Biochemist: What is the target, and where does the antibody meet it?

Structural biologist: It is an archaeal protein containing an AsnC/Lrp transcription regulator ligand-binding domain. The antibody Fv sits against a loop and the strand that follows it. All structures and binding effects here are predicted by computation; none is measured.

Biochemist: The target sequence is: MIFIMFATANPERFADLFHLLRNMNVPEGIKIREKLEIFGKPDVVLVFEAPNEELASSFIEQFGRVSTVTTHLAMRVK

The starting antibody, numbered sequentially along each chain, is: VH: EVQLVESGGGLVQPGGSLRLSCAASGFTLSSHGMHWVRQAPGKGLEWVASIHSGTGYTSYADSVKGRFTISADTSKNTAYLQMNSLRAEDTAVYYCARSEYYDSDNGISTHYIAYWGQGTLVTVSS VL: DIQMTQSPSSLSASVGDRVTITCRASQSVDYFLAWYQQKPGKAPKLLIYSATNLESGVPSRFSGSRSGTDFTLTISSLQPEDFATYYCQQNYFLYTFGQGTKVEIK

Here is the predicted structure of the unmutated complex.
Amino acid sequence: MIFIMFATANPERFADLFHLLRNMNVPEGIKIREKLEIFGKPDVVLVFEAPNEELASSFIEQFGRVSTVTTHLAMRVK
Amino acid sequence: EVQLVESGGGLVQPGGSLRLSCAASGFTLSSHGMHWVRQAPGKGLEWVASIHSGTGYTSYADSVKGRFTISADTSKNTAYLQMNSLRAEDTAVYYCARSEYYDSDNGISTHYIAYWGQGTLVTVSS
Amino acid sequence: DIQMTQSPSSLSASVGDRVTITCRASQSVDYFLAWYQQKPGKAPKLLIYSATNLESGVPSRFSGSRSGTDFTLTISSLQPEDFATYYCQQNYFLYTFGQGTKVEIK
Repeated sequence: MIFIMFATANPERFADLFHLLRNMNVPEGIKIREKLEIFGKPDVVLVFEAPNEELASSFIEQFGRVSTVTTHLAMRVK
Repeated sequence: EVQLVESGGGLVQPGGSLRLSCAASGFTLSSHGMHWVRQAPGKGLEWVASIHSGTGYTSYADSVKGRFTISADTSKNTAYLQMNSLRAEDTAVYYCARSEYYDSDNGISTHYIAYWGQGTLVTVSS
Repeated sequence: DIQMTQSPSSLSASVGDRVTITCRASQSVDYFLAWYQQKPGKAPKLLIYSATNLESGVPSRFSGSRSGTDFTLTISSLQPEDFATYYCQQNYFLYTFGQGTKVEIK
């Protein structure tokens, strides 16, 4: 399953978000496809694969303490 | 220093059961993926099972699904492989292994098996 | 259900030779491929991760490449310690090893 995470740093937590992005805890089974810093908002885009929604949710939780996070299930266009 | 020590191998009759143990030292089991990989005598490597330590999710090769169960006991820092309904084709050296997360130059990143025990022999024979 | 077909099954080579081992995936595994070295009576050792990246402490004579579903391990100048069996392994979906390539002294 393909997921796209958007993260916008909380006030004064910009450096913390980027430190976390460079040192994130990646659970077994996660496949990282893209990891991007954005000039503008959101501040970060992370494209990853996970076997299910539970593992995906567990992975993105670490970003929630330093940023506002939205995550979307995506599918390839056939 | 990361060490993985397998135990519990031995001789067992077809249809029997055996539990393998993998004692881990130098790291905390709960923060890593653990795997069992087997090698029949004179043959290649075959992945058997994995447990995702952070979430508890398990996966199995089709050849062992329904017969084998991988588990972990974080209080003992030990992973297990419960093997039931054993067959002659299950005869192999069983390796315990740990994966590590790798960032790659191409930006496509995941875990790879990086640490291995010395293996324990399981013989299924009449 | 991804199969890895490795070739050759064995080869004989001399010290200093350039050695090439290939592995073909039955479907796309992207760059999610590793190469392992195994010596008799020993556990496997990770050489290459993500198809092309050298594991720490692995000599630079080892290299990996990808062309679509075809993967290559190259040893540019074979050394005495390189006589071993080599395995590719995909980890895109579950884990599948190739059947191995034994590199023997000529």

What happens with histidine in place of heavy Tyr101?

Structural biologist: It is predicted to destabilize the complex. This CDR-H3 tyrosine rests against target Val26 and Ile32, whereas histidine keeps only Val26. Heavy His35, His52 and Tyr57 gain contacts, but the smaller, more polar ring probably covers the hydrophobic patch less well. Tyrosine stays.

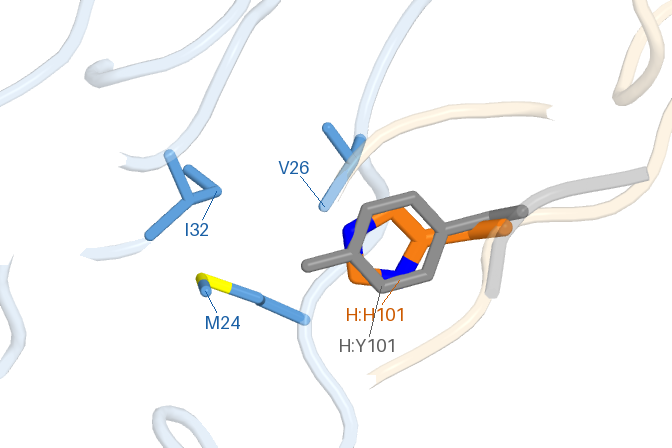
Histidine in place of heavy Tyr101, with the old side chain gray, the new one orange, and target Met24, Val26 and Ile32 blue. Dashes in these pictures mark polar contacts in a single prediction; some don't hold up in repeat predictions, and the text doesn't count them.

Biochemist: And arginine in place of heavy Ser109?

Structural biologist: The prediction is a less stable complex. Both residues pair their CDR-H3 backbone with that of target Ile32 and lie against that residue. Arginine, however, brings a positive charge near target Lys35, and repulsion may outweigh a new contact between heavy His35 and target Glu28. Serine is retained.

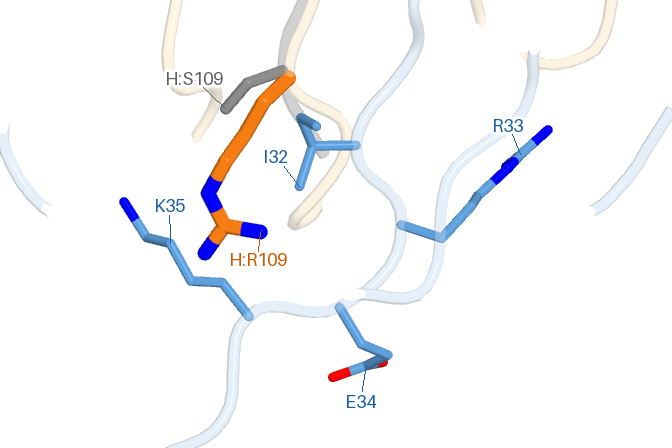
Arginine in place of heavy Ser109, with target Ile32, Arg33, Glu34 and Lys35.

Biochemist: What about aspartate in place of heavy His52?

Structural biologist: That substitution is predicted to stabilize the complex. In CDR-H2, histidine touches target Glu28 and hydrogen-bonds to its backbone. Aspartate does both and also meets Pro27. Heavy His35, Thr55 and Tyr57 gain contacts with target Glu28, Pro27 and Pro51, respectively. The shorter side chain may let the antibody settle closer, despite the neighbouring glutamate's charge. This becomes the working design.

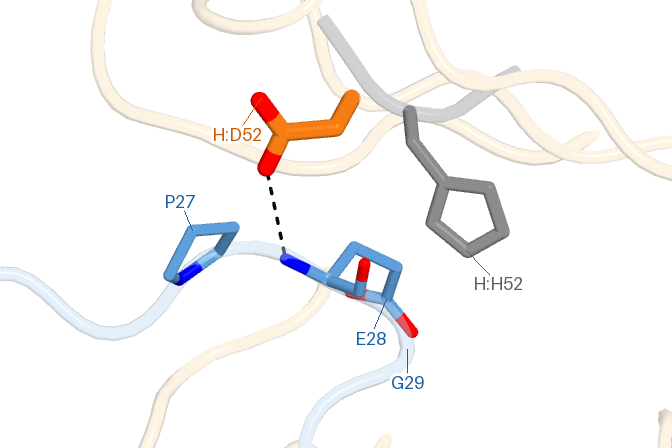
Aspartate in place of heavy His52, with target Pro27, Glu28 and Gly29.

Biochemist: How does it fare with methionine in place of heavy Ile51, valine in place of light Asn91 and arginine in place of light Tyr92?

Structural biologist: Together they are predicted to stabilize the complex, and all three join Asp52 in the working design. In CDR-L3, arginine replaces tyrosine's hydrogen bond and packing at target Glu49 with a salt bridge, although it approaches the like charges of target Arg33 and Arg76. Valine preserves the hydrogen bond to target Lys31, which uses the antibody's backbone. Heavy position 51, in CDR-H2, has no consistent target contact with either residue. The salt bridge is a plausible contributor, but no substitution can be credited separately.

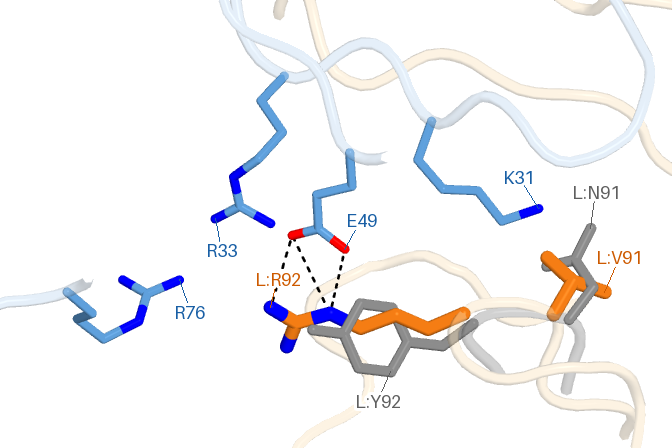
Arginine in place of light Tyr92 and valine in place of light Asn91, with target Lys31, Arg33, Glu49 and Arg76.

Biochemist: What does lysine in place of heavy Gly107 do?

Structural biologist: It is predicted to destabilize the complex greatly, so glycine stays. This CDR-H3 residue only grazes target Ile32, Arg33 and Glu34, and the variant cannot be placed reliably. The loop may need glycine's backbone freedom, or lysine may be unwelcome near target Arg33.

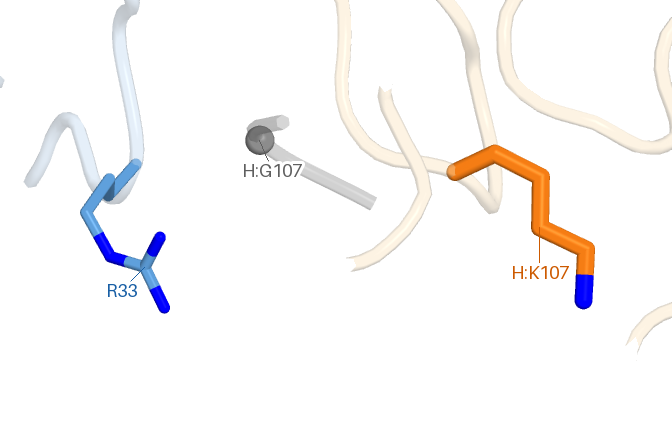
Lysine in place of heavy Gly107, overlaid on the earlier pose with target Arg33.

Biochemist: Consider serine in place of heavy Thr110, asparagine in place of light Val91 and glycine in place of light Leu94.

Structural biologist: A large loss of stability is predicted, and none is kept. In the working design, CDR-H3 Thr110 hydrogen-bonds to the target's Ile30 backbone and to Lys31, against which it also rests. In CDR-L3, Val91 bonds through its backbone to that lysine, while Leu94 has no persistent contact. The variant has no dependable pose, and this combination cannot show which change is responsible.

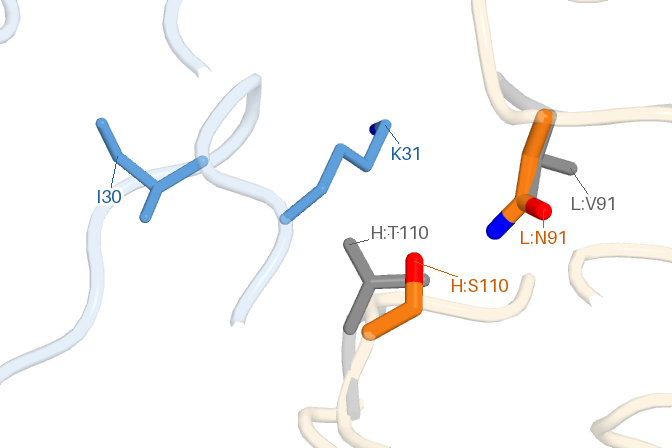
Serine in place of heavy Thr110 and asparagine in place of light Val91, overlaid on the earlier pose with target Ile30 and Lys31.

Biochemist: And isoleucine in place of heavy Leu29, valine in place of heavy Ile108 and asparagine in place of light Val91?

Structural biologist: These are predicted to destabilize the complex sharply and are dropped. Leu29 in CDR-H1 makes no lasting target contact, Ile108 in CDR-H3 just brushes target Ile32 and Arg33, and light Asn91 previously made the same backbone bond as valine. The variant's placement is uncertain, and the contacts do not explain the loss.

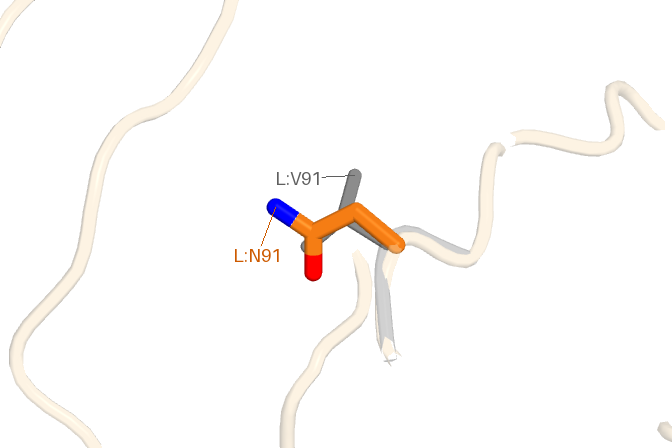
Asparagine in place of light Val91, overlaid on the earlier pose.

Biochemist: What about tryptophan in place of heavy Asp52, phenylalanine in place of heavy Ser109 and serine in place of light Tyr95?

Structural biologist: The modelled complex is far less stable, so the working design stands. Tryptophan still touches target Glu28 but loses the bond to its backbone and the Pro27 contact. Serine in CDR-L3 loses tyrosine's hydrogen bond to the same glutamate. Phenylalanine keeps the backbone pairing and adds packing against target Ile32 and Lys35. The losses around Glu28 may outweigh that gain, though the effects cannot be separated.

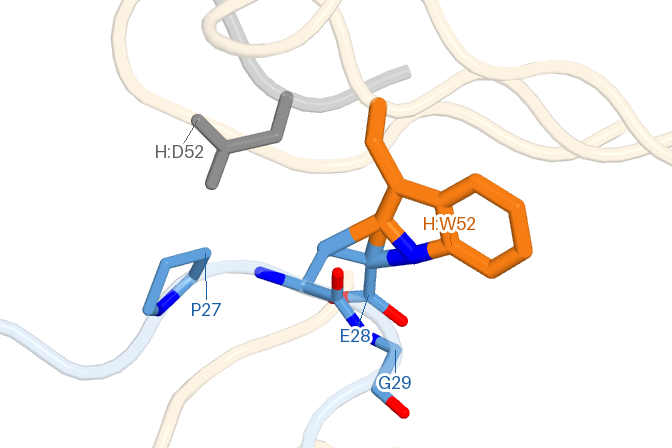
Tryptophan in place of heavy Asp52, with target Pro27, Glu28 and Gly29.

Biochemist: What does serine in place of heavy Thr110 do alone?

Structural biologist: By itself it is predicted to destabilize the complex greatly, leaving no trustworthy pose. Serine retains a hydroxyl but lacks threonine's methyl group, which may press against target Lys31 and orient the hydrogen bonds to that residue and Ile30. This change could suffice to explain the earlier triple variant containing it. Threonine stays.

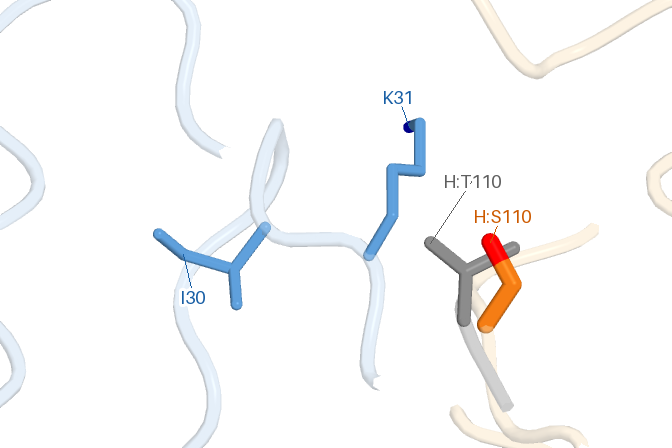
Serine in place of heavy Thr110, overlaid on the earlier pose with target Ile30 and Lys31.

Biochemist: Suppose the heavy chain has glycine in place of Asp52, methionine in place of Ser109 and glutamine in place of Thr110.

Structural biologist: Predicted stability falls steeply, and the variant is set aside. The replaced residues engage target Pro27, Glu28 and Ile30 through Ile32; the new contacts cannot be assigned with confidence. Losing threonine is a reasonable suspect given the serine result, but glutamine's own effect is not isolated.

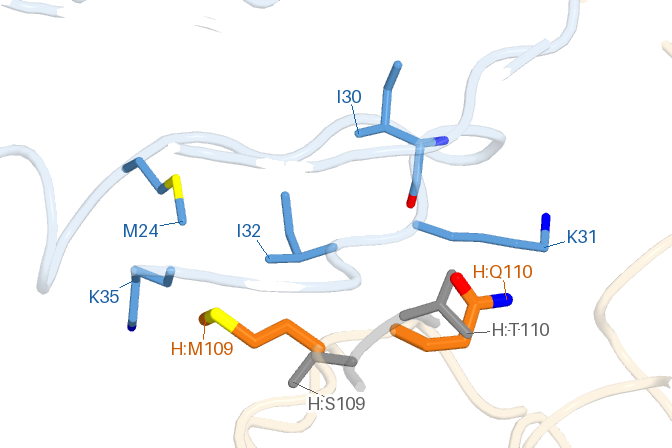
Methionine in place of heavy Ser109 and glutamine in place of heavy Thr110, with target Met24, Ile30, Lys31, Ile32 and Lys35.

Biochemist: How about asparagine in place of heavy Asp52, asparagine in place of heavy His111 and leucine in place of light Phe32?

Structural biologist: This set is predicted to destabilize the complex severely and is not adopted. Asp52 and CDR-H3 His111 both lie against target Pro27 and Glu28, with histidine also touching Val26 and bonding to its backbone. Phe32 in CDR-L1 leans on target Lys31. Removing two rings may cost packing surface, but with three changes and no reliable pose, that is conjecture.

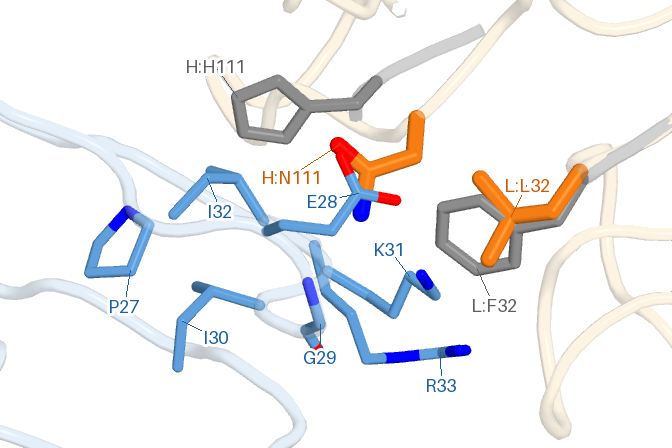
Asparagine in place of heavy His111 and leucine in place of light Phe32, overlaid on the earlier pose with target Pro27 through Arg33.

Biochemist: And glycine in place of heavy Asp103?

Structural biologist: Strong destabilization is predicted, with no clear binding arrangement. This CDR-H3 aspartate forms a salt bridge with target Lys35. Glycine removes the charge and may also loosen the loop, so either could explain the loss. Aspartate remains.

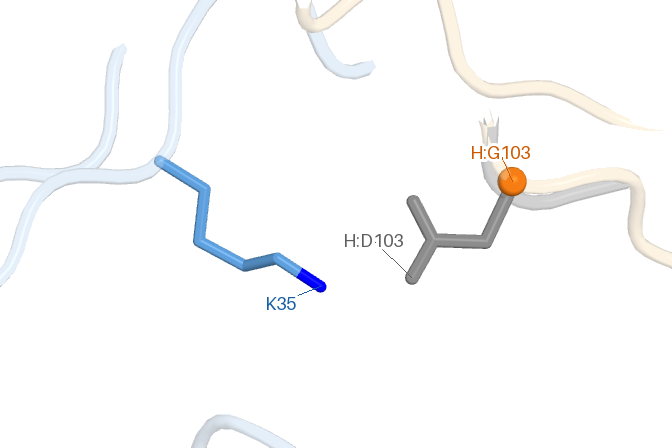
Glycine in place of heavy Asp103, overlaid on the earlier pose with target Lys35.

Biochemist: What follows from aspartate in place of light Tyr95?

Structural biologist: It is predicted to destabilize the complex greatly, and tyrosine is kept. The variant's pose is unresolved, but aspartate is probably too short to reproduce the hydrogen bond to target Glu28, and its charge may repel that glutamate.

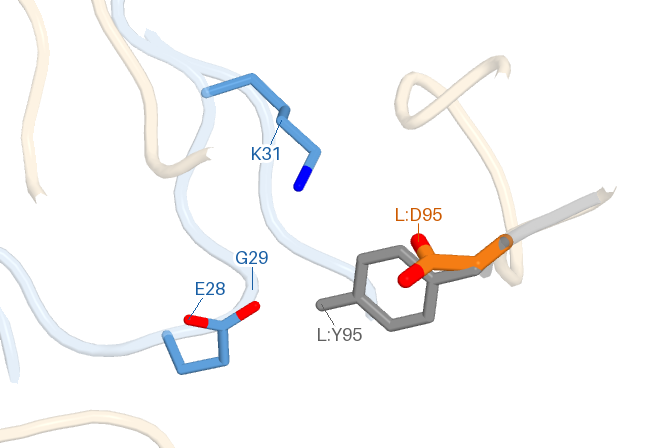
Aspartate in place of light Tyr95, overlaid on the earlier pose with target Glu28, Gly29 and Lys31.

Biochemist: What if the heavy chain has proline in place of Gly33, aspartate in place of Tyr57 and asparagine in place of Gly107?

Structural biologist: The complex is expected to be much less stable, so none carries forward. The antibody adopts a different pose, trading the packing of CDR-H2 Tyr57 against target Pro51 and Leu55 for a salt bridge from Asp57 to target Lys35. Gly33 in CDR-H1 skims target Glu28, and Gly107 skims the strand; neither replacement holds a contact. Lost hydrophobic packing and reduced backbone freedom could both contribute.

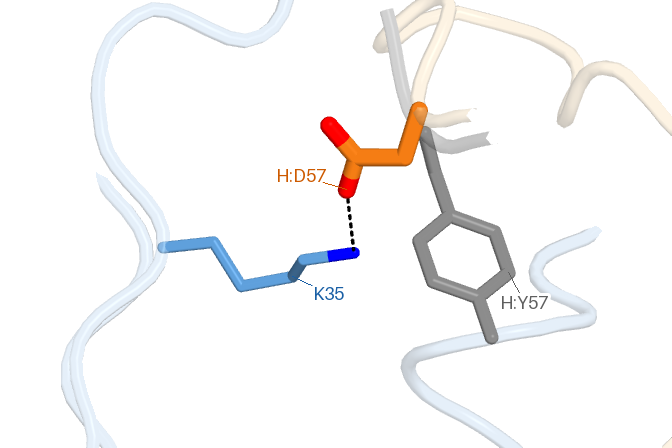
Aspartate in place of heavy Tyr57, with target Lys35 and the old antibody overlaid on the new pose.

Biochemist: And leucine in place of heavy Tyr101?

Structural biologist: Leucine is predicted to destabilize the complex greatly and is not retained. Tyrosine covers target Val26 and Ile32, while this variant finds no convincing placement. Alongside the histidine result, that suggests neither a smaller ring nor hydrophobicity alone replaces tyrosine's reach and shape.

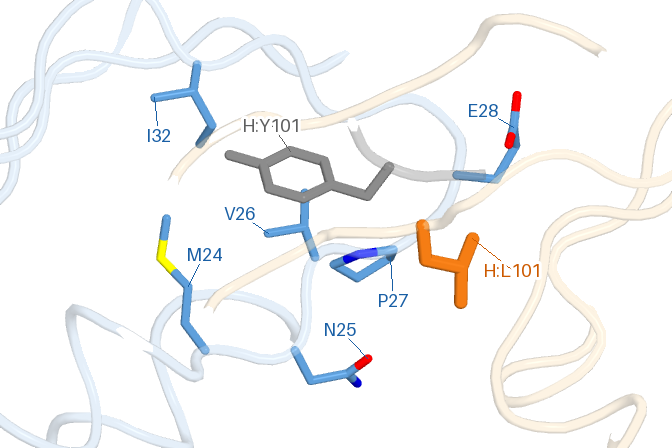
Leucine in place of heavy Tyr101, overlaid on the earlier pose with target Met24 through Glu28 and Ile32.

Biochemist: Which design comes out best overall?

Structural biologist: The one carrying heavy Met51 and Asp52 with light Val91 and Arg92. Its complex is predicted to be far more stable than the starting one, with moderate confidence in the interface.

Its sequence is: VH: EVQLVESGGGLVQPGGSLRLSCAASGFTLSSHGMHWVRQAPGKGLEWVASMDSGTGYTSYADSVKGRFTISADTSKNTAYLQMNSLRAEDTAVYYCARSEYYDSDNGISTHYIAYWGQGTLVTVSS VL: DIQMTQSPSSLSASVGDRVTITCRASQSVDYFLAWYQQKPGKAPKLLIYSATNLESGVPSRFSGSRSGTDFTLTISSLQPEDFATYYCQQVRFLYTFGQGTKVEIK

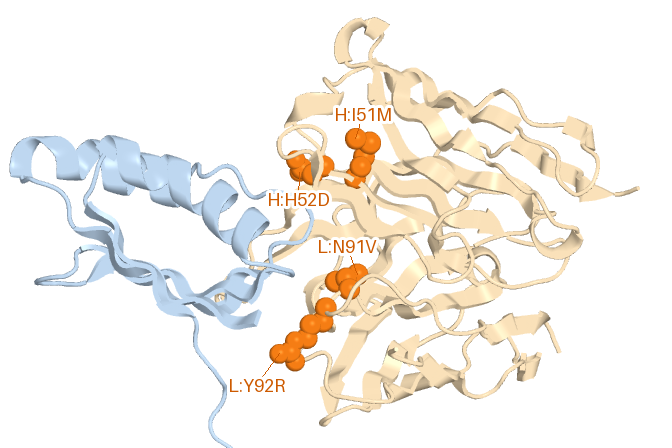
The whole final complex, with the target pale blue, the antibody pale orange and side chains that differ from the start as orange spheres.

Biochemist: So what does this target want from a binder?

Structural biologist: The predictions favor a CDR-H3 fitted along the target's loop and strand: heavy Tyr101 over Val26 and Ile32, an acidic heavy Asp103 opposite Lys35, and a branched, hydroxyl-bearing heavy Thr110 at Ile30 and Lys31. Around target Glu28, they favor a compact aspartate at heavy 52 and the long hydrogen-bonding tyrosine at light 95. The rings of heavy Tyr57, heavy His111 and light Phe32, and light Arg92 opposite target Glu49, also belong to the favored interface, though their support comes only from combined substitutions. The predictions argue against positive side chains at heavy 107 and 109, where glycine and serine fare better, against aspartate at light 95, and against trimming heavy Tyr101, Asp103 or Thr110.